How can a small helical protein grip a helix whose exposed hydrocarbon side chains lie among charged ones? It has to cover the greasy patch without stranding a charge away from water or a partner. The target here is a serine hydrolase family protein from Hyphomicrobiales, and the binder is a 67-residue minibinder.

Target: MAISDIDVLVAPGWKGGDKDTWHAGWIEKLPHARRVEQRDFETPTLSDWTDEIEKQILLSERPVALVGHSLGALTIAHMADALAKLPVIAAFLVTPPELDGPSTIGPMLTGFQSMPTDPLPVPSFLVASRTDPFASYEFAEACANAWGSELIDAGDAGHINSDSGHGPWPEGLLRFGVLLKRARANI

Starting binder: LSEEEMEEVADIADAIKEVFPELDLSEEQIKRVVRRIIAARPNPGELARAYSRIIEELYELAEEEAQ

The predicted pose of the binder on its target:
């Protein structure tokens, strides 16, 4: 199964993410890649965001690889039960945020306050940054353990967006390619 | 190289061919660079740097071959 035989669905973060960030480039580069278009990127709810991702998977004509950045990664992680019944082959999760307590933007993100703890039913990478302002590395380790993801240490990479220098992100694309190769081996 | 490292080299080489098709290099050229850099890494914490070095060296090699 080649990359041209799969659909890549990109789930950006809160406010739709930075348009100059690496995943915008992947949509242009990869054969069958598209952004999941949420009705409202400014006031996300977990139910709206998971419903739209599920809808887009069901509309796909090919096996699906999911790519999530920040809140989009956390959204995918909430979908373990649903993904077991969908034609998804892999999940690539980048910098999921640590949303806890009323002292953060978490109260404005309805349904996102609980960390999902179920293992994902597909091969997954969790890419974490040692200097992520929205999550400790220890949080990322806990997520990877709970979700059954391979933890990828990106080093001092900020939030892995354009502000951290990740407009082009060729290392990330190579790691996504490795994930897809391993996912193909599991089918 | 360990069996795990040899599998990693093969996975990386296959991925390069799929996601960087603009690199006009043979599978053997790609595997040679990947194997050398993976074998030379000093510890697991250097893996991110290894991936970056692989990409840099492959683009340099592709430029040399095109000249």
């Amino acid at each position: 199964m080649a990359i041209s035989d799969i659909d890549v669905l990109v789930a950006p973060g809160w406010k739709g993410g930075d348009k100059d960030t690496w995943h915008a480039g992947w949509i242009e580069k990869l054969p069958h890649a598209r952004r999941v278009e949420q009705r409202d990127f400014e006031t996300p709810t977990l139910s709206d965001w998971t419903d739209e991702i599920e809808k887009q998977i069901l509309l796909s004509e090919r096996p699906v690889a999911l790519v999530g950045h920040s809140l989009g990664a956390l959204t995918i992680a909430h979908m373990a039960d649903a993904l077991a019944k969908l034609p998804v082959i892999a999940a690539f999760l980048v910098t999921p945020p640590e949303l806890d307590g009323p002292s953060t933007i978490g109260p404005m993100l309805t349904g996102f306050q609980s960390m999902p703890t179920d293992p994902l039913p597909v091969p997954s990478f969790l890419v974490a940054s040692r200097t992520d302002p929205f999550a400790s590395y220890e949080f990322a380790e806990a997520c990877a353990n709970a979700w059954g993801s391979e933890l990828i240490d990106a080093g001092d990479a900020g939030h892995i967006n354009s502000d951290s220098g990740h407009g082009p992100w060729p290392e990330g694309l190579l790691r996504f390619g490795v994930l897809l190769k391993r996912a193909r081996a599991n089918i | 190289l360990s069996e795990e490292e040899m599998e990693e080299v093969a996975d990386i080489a296959d991925a390069i061919k799929e996601v960087f098709p603009e690199l006009d290099l043979s599978e053997e050229q790609i595997k040679r660079v990947v194997r050398r850099i993976i074998a030379a890494r000093p510890n697991p914490g250097e893996l991110a740097r290894a991936y970056s070095r692989i990409i840099e060296e492959l683009y340099e090699l592709a430029e040399e071959e095109a000249q």

Every structure and binding outcome below is a computational prediction, not a measurement. Edits are always to the binder, and each mutant is compared with the parent, the best design so far.

## Mutant 1

Problem: What does I16L/F20A/A48R do to the starting design?

Solution: The mutant ranks far lower, with no reliable placement on the target. In the parent, I16 touches target L174, and F20, in a loop, covers target P170, L173 and L174. Alanine probably leaves that patch exposed, though the other edits may contribute.

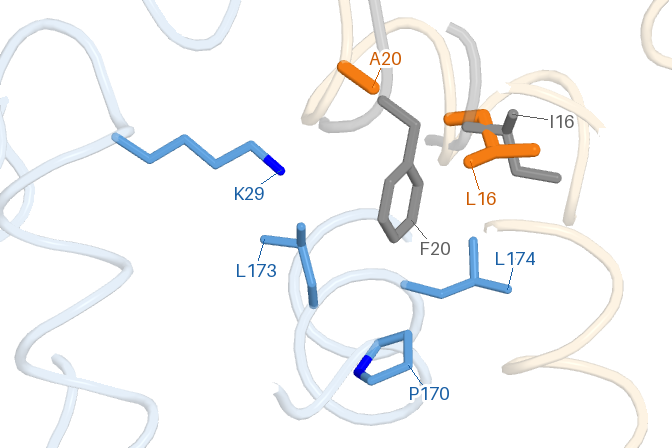
F20A and I16L near target K29, P170, L173 and L174, with old side chains gray, new ones orange and target residues blue. The close-ups each come from a single predicted structure, whose polar contacts are dashed; a bond that most other predictions lack is treated as absent in the text.

## Mutant 2

Problem: How does D14N/S52R/I55V fare?

Solution: It is predicted to bind more tightly and becomes the parent. On helix 3, S52 only grazed target E171, whereas the longer, positive R52 forms a salt bridge with it, a plausible source of the gain. V55 keeps target P170 and L174 but releases E171. On helix 1, N14 gives up the salt bridge to target K181, and binder D11 picks one up.

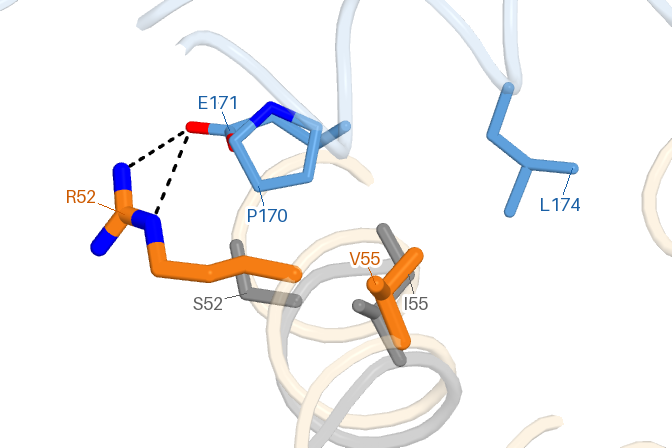
I55V and S52R beside target P170, E171 and L174.

## Mutant 3

Problem: What follows from E18D/E46D/A48T?

Solution: The ranking is essentially unchanged, so the parent stays. T48 hydrogen-bonds to the backbone of target D153 and rests against A154. Perhaps offsetting this, D18 lacks the hydrogen bond E18 made to target I3, and binder D11 loses its bridge to K181. Position 46 makes no lasting contact.

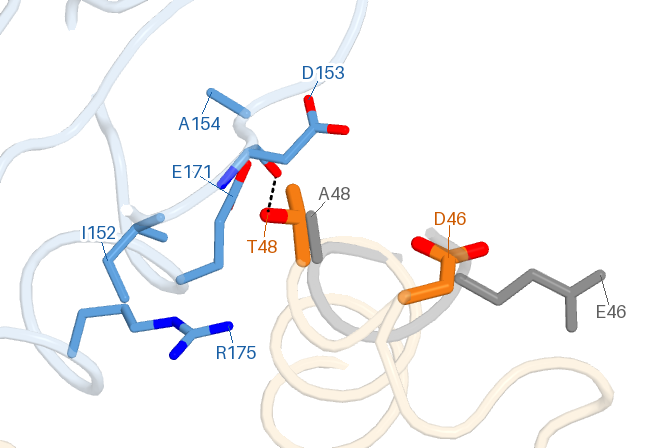
A48T and E46D, shown with target D153, A154, E171 and R175.

## Mutant 4

Problem: Where does I12G/A15K/F20Y/Y51R land?

Solution: It is far less likely to bind, by the model, which cannot place it confidently. The parent's I12, A15, F20 and Y51 together cover the target helix around L174 and V178. Glycine removes a side chain, while lysine and arginine bring positive charge near target R175 and K181; any of these could hurt.

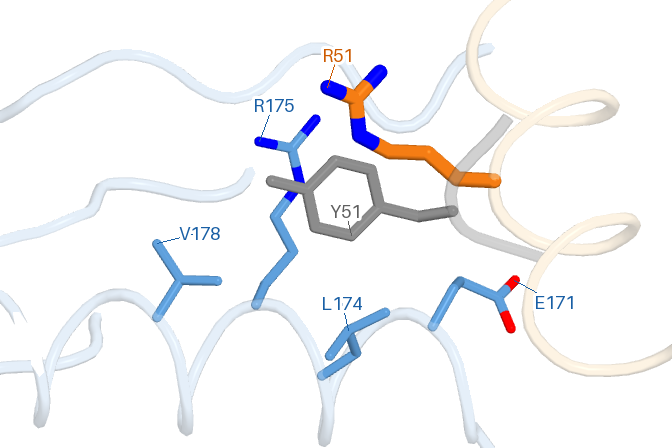
Y51R overlaid on the parent's pose, with target E171, L174, R175 and V178.

## Mutant 5

Problem: And E18D/A48T/E60A?

Solution: It ranks about level with the parent, which is retained. Again T48 gains a hydrogen bond to target D153 while D18 loses one to target I3. Position 60 has no stable target contact as either residue.

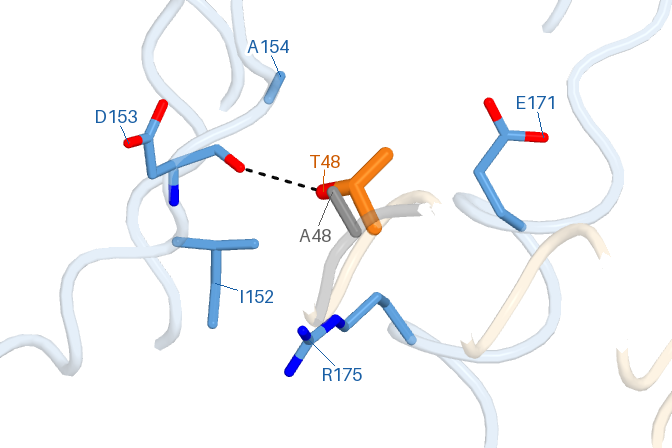
A48T near target D153, A154, E171 and R175.

## Mutant 6

Problem: What happens with E18Y/E22D/Y51Q?

Solution: Binding is predicted to be much weaker, and the binder shifts position. Y18 lies against target A2, I3, L180 and K181, but without the salt bridge E18 made to R184. The shorter D22 loses target K29, and Q51 offers target L174 and R175 less surface than a ring. Added bulk apparently cannot make up for these losses.

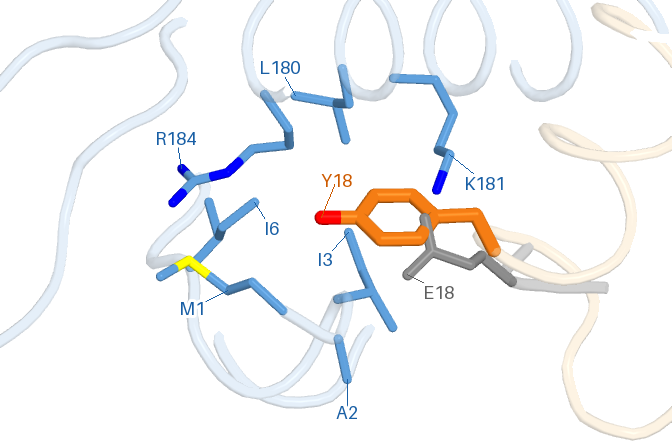
E18Y among target A2, I3, L180, K181 and R184.

## Mutant 7

Problem: How does N14D/I16A/E18D/A48T compare?

Solution: The combination is computed to be favorable and becomes the parent. D18 now bridges to target K181 instead of R184 and hydrogen-bonds to the backbone of I3. T48 bonds to target D153, and D14 still touches K181. A16 only brushes target L174, while binder I12 gains V178 and V55 gains E171. E18D/A48T brought no gain earlier, so the smaller residue 16 or the restored charge at 14 may be helping; neither is isolated.

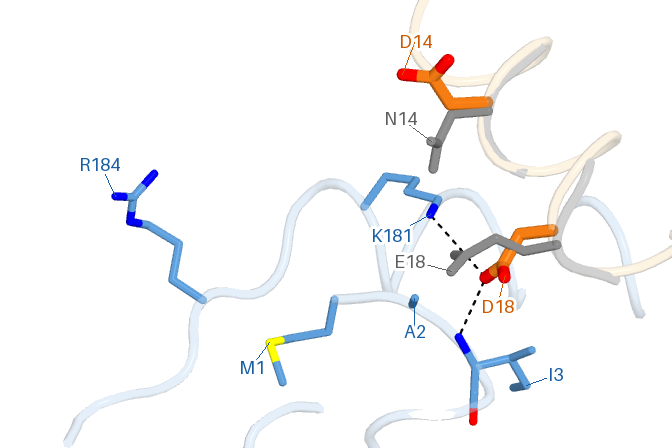
E18D and N14D with target A2, I3, K181 and R184.

## Mutant 8

Problem: What is the effect of F20L/E22S/I54L/V55I?

Solution: The mutant ranks much lower. L20 only skims target P170 and L174, which the phenyl ring covered, and S22 has no charge to pair with target K29. L54 loses a faint contact with L174. I55 touches the same residues as valine, so the loop edits are likelier causes.

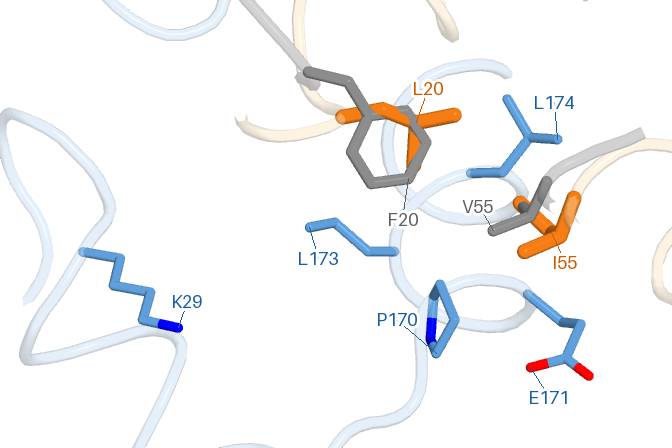
V55I and F20L around target K29, P170, E171, L173 and L174.

## Mutant 9

Problem: What comes of E5D/Q29R/E65L, one edit in each helix?

Solution: It is computed to be strongly unfavorable, with no dependable binding mode. None of these positions steadily touches the target in the parent, so contacts do not explain the result.

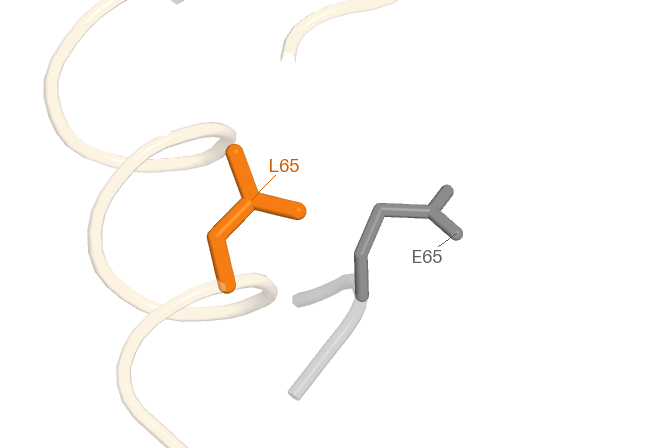
E65L superimposed on the parent's pose, with no target residue close enough to draw.

## Mutant 10

Problem: How about A10E/D18E/I37L?

Solution: By the model, binding is far less likely, and its geometry uncertain. The parent's D18 fits against target A2, I3 and K181, and a longer side chain might disturb that. Yet earlier parents carried E18, and positions 10 and 37 lack steady contacts, so the cause is unclear.

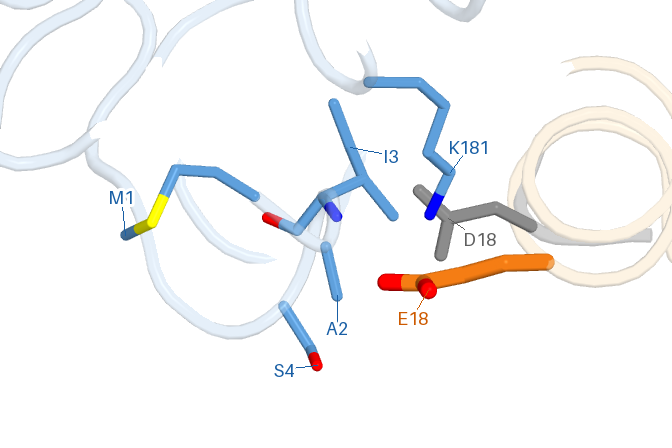
D18E overlaid on the parent's pose, near target A2, I3 and K181.

## Mutant 11

Problem: What does D11N/I12M/A16G/E22R bring?

Solution: It is predicted to bind far more weakly. Neutral N11 loses the salt bridge to target R182, and positive R22 loses the one to K29. Flexible M12 hardly meets target L174 and V178, where branched isoleucine sat firmly. Glycine may also loosen helix 1.

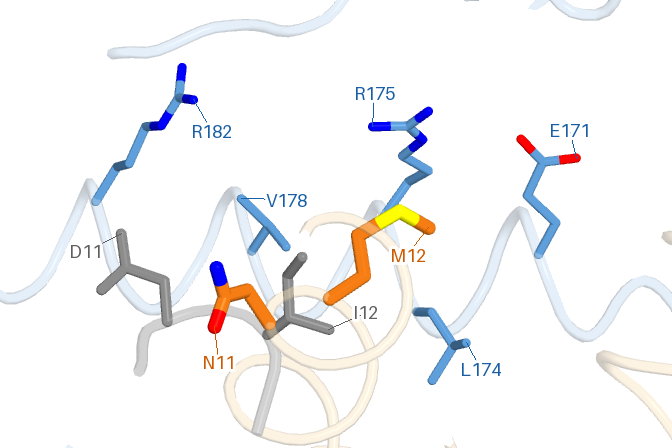
I12M and D11N with target L174, V178 and R182.

## Mutant 12

Problem: How does I12L/A16Q/F20Q/V55P perform?

Solution: It falls far down the ranking. L12 loses target V178, polar Q20 leaves P170 and L174 for K29 and L173, and P55 keeps only P170. Q16 does reach target L174, but the hydrophobic cover looks thinner overall, and proline may distort helix 3.

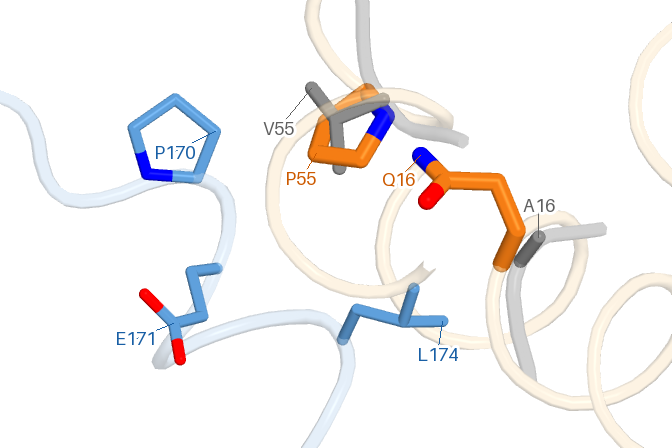
V55P and A16Q beside target P170, E171 and L174.

## Mutant 13

Problem: What results from D11E/A16D/V19D/R52N?

Solution: The model finds it much less likely to bind and gives no trustworthy complex. Aspartates at 16 and 19 would put charges against target L174 and L173, probably at a high cost in lost hydration. N52 also cannot keep arginine's salt bridge to target E171.

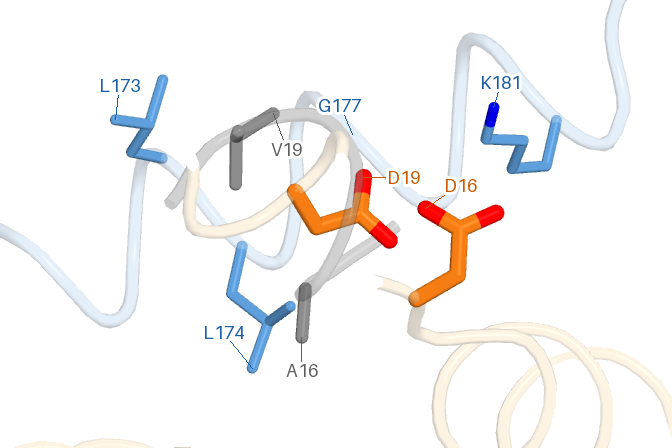
V19D and A16D laid onto the parent's pose, with target L173, L174, G177 and K181.

## Mutant 14

Problem: Where does I12A/V19N/V55H rank?

Solution: It ranks far lower, without a convincing placement. The parent's I12, V19 and V55 touch target V178, L173 and P170 respectively. Smaller or more polar replacements would plausibly cover this hydrocarbon less well.

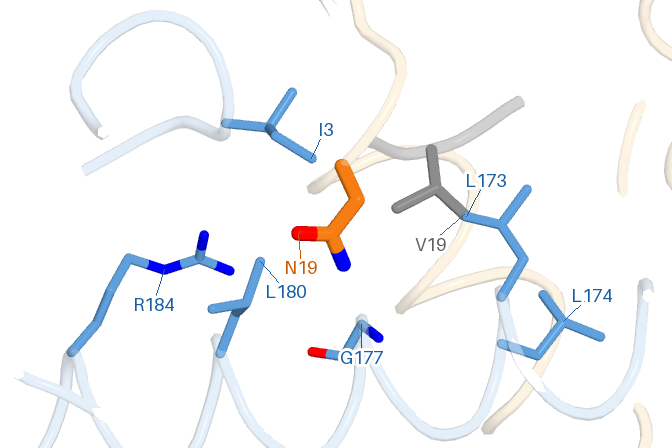
V19N near target I3, L173, L174 and G177.

## Mutant 15

Problem: What does I12M/A16E/Y51F do?

Solution: It is computed to be highly unfavorable, and its position is unresolved. E16 would bring charge beside target L174, and M12 made poor contact before. F51 keeps the ring that lay on target L174, R175 and V178, but the accompanying edits prevent any verdict on the missing hydroxyl.

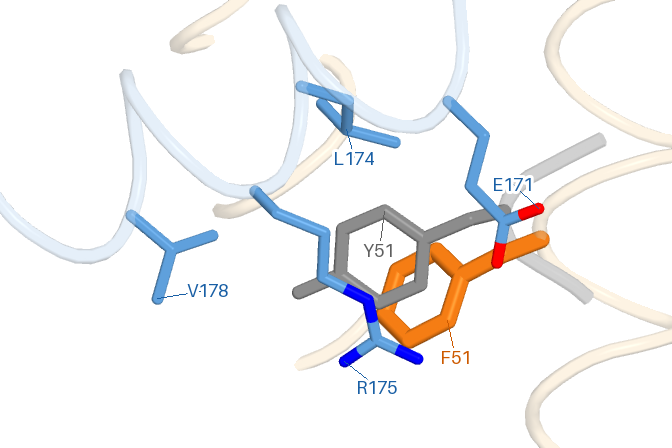
Y51F with target E171, L174, R175 and V178.

## What the target wants

The best design is mutant 7, which carries I16A/E18D/A48T/S52R/I55V relative to the start. It ranks far higher than the start, with a confidently predicted interface.

Final binder: LSEEEMEEVADIADAAKDVFPELDLSEEQIKRVVRRIIAARPNPGELTRAYRRIVEELYELAEEEAQ

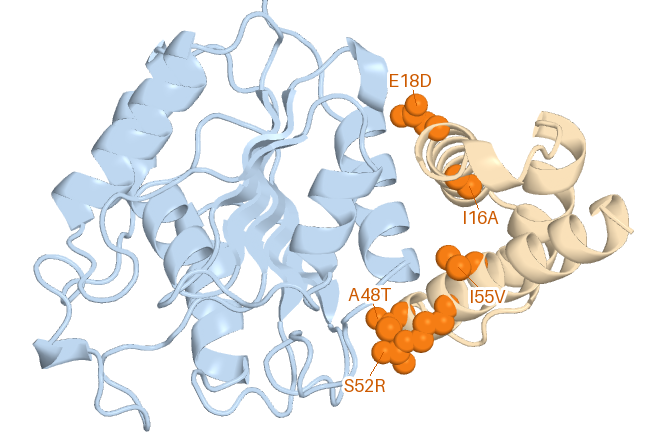
The final complex, with the target pale blue, the binder pale orange and side chains changed from the start as orange spheres.

The predictions favor a hydrophobic cover over target P170, L173, L174 and V178: branched I12, V19 and V55, aromatic F20 and Y51, and small alanines at 15 and 16. Around it they favor complementary charges, with binder D11 facing target R182, D18 facing K181, E22 facing K29 and R52 facing E171. Binder T48 adds a hydrogen bond to the backbone of target D153.

Since edits always came in groups, these preferences are inferences. The predictions argue against charged or polar replacements in the hydrophobic center, glycine or proline in the contacting helices, and removing the acid at 22 or the ring at 20.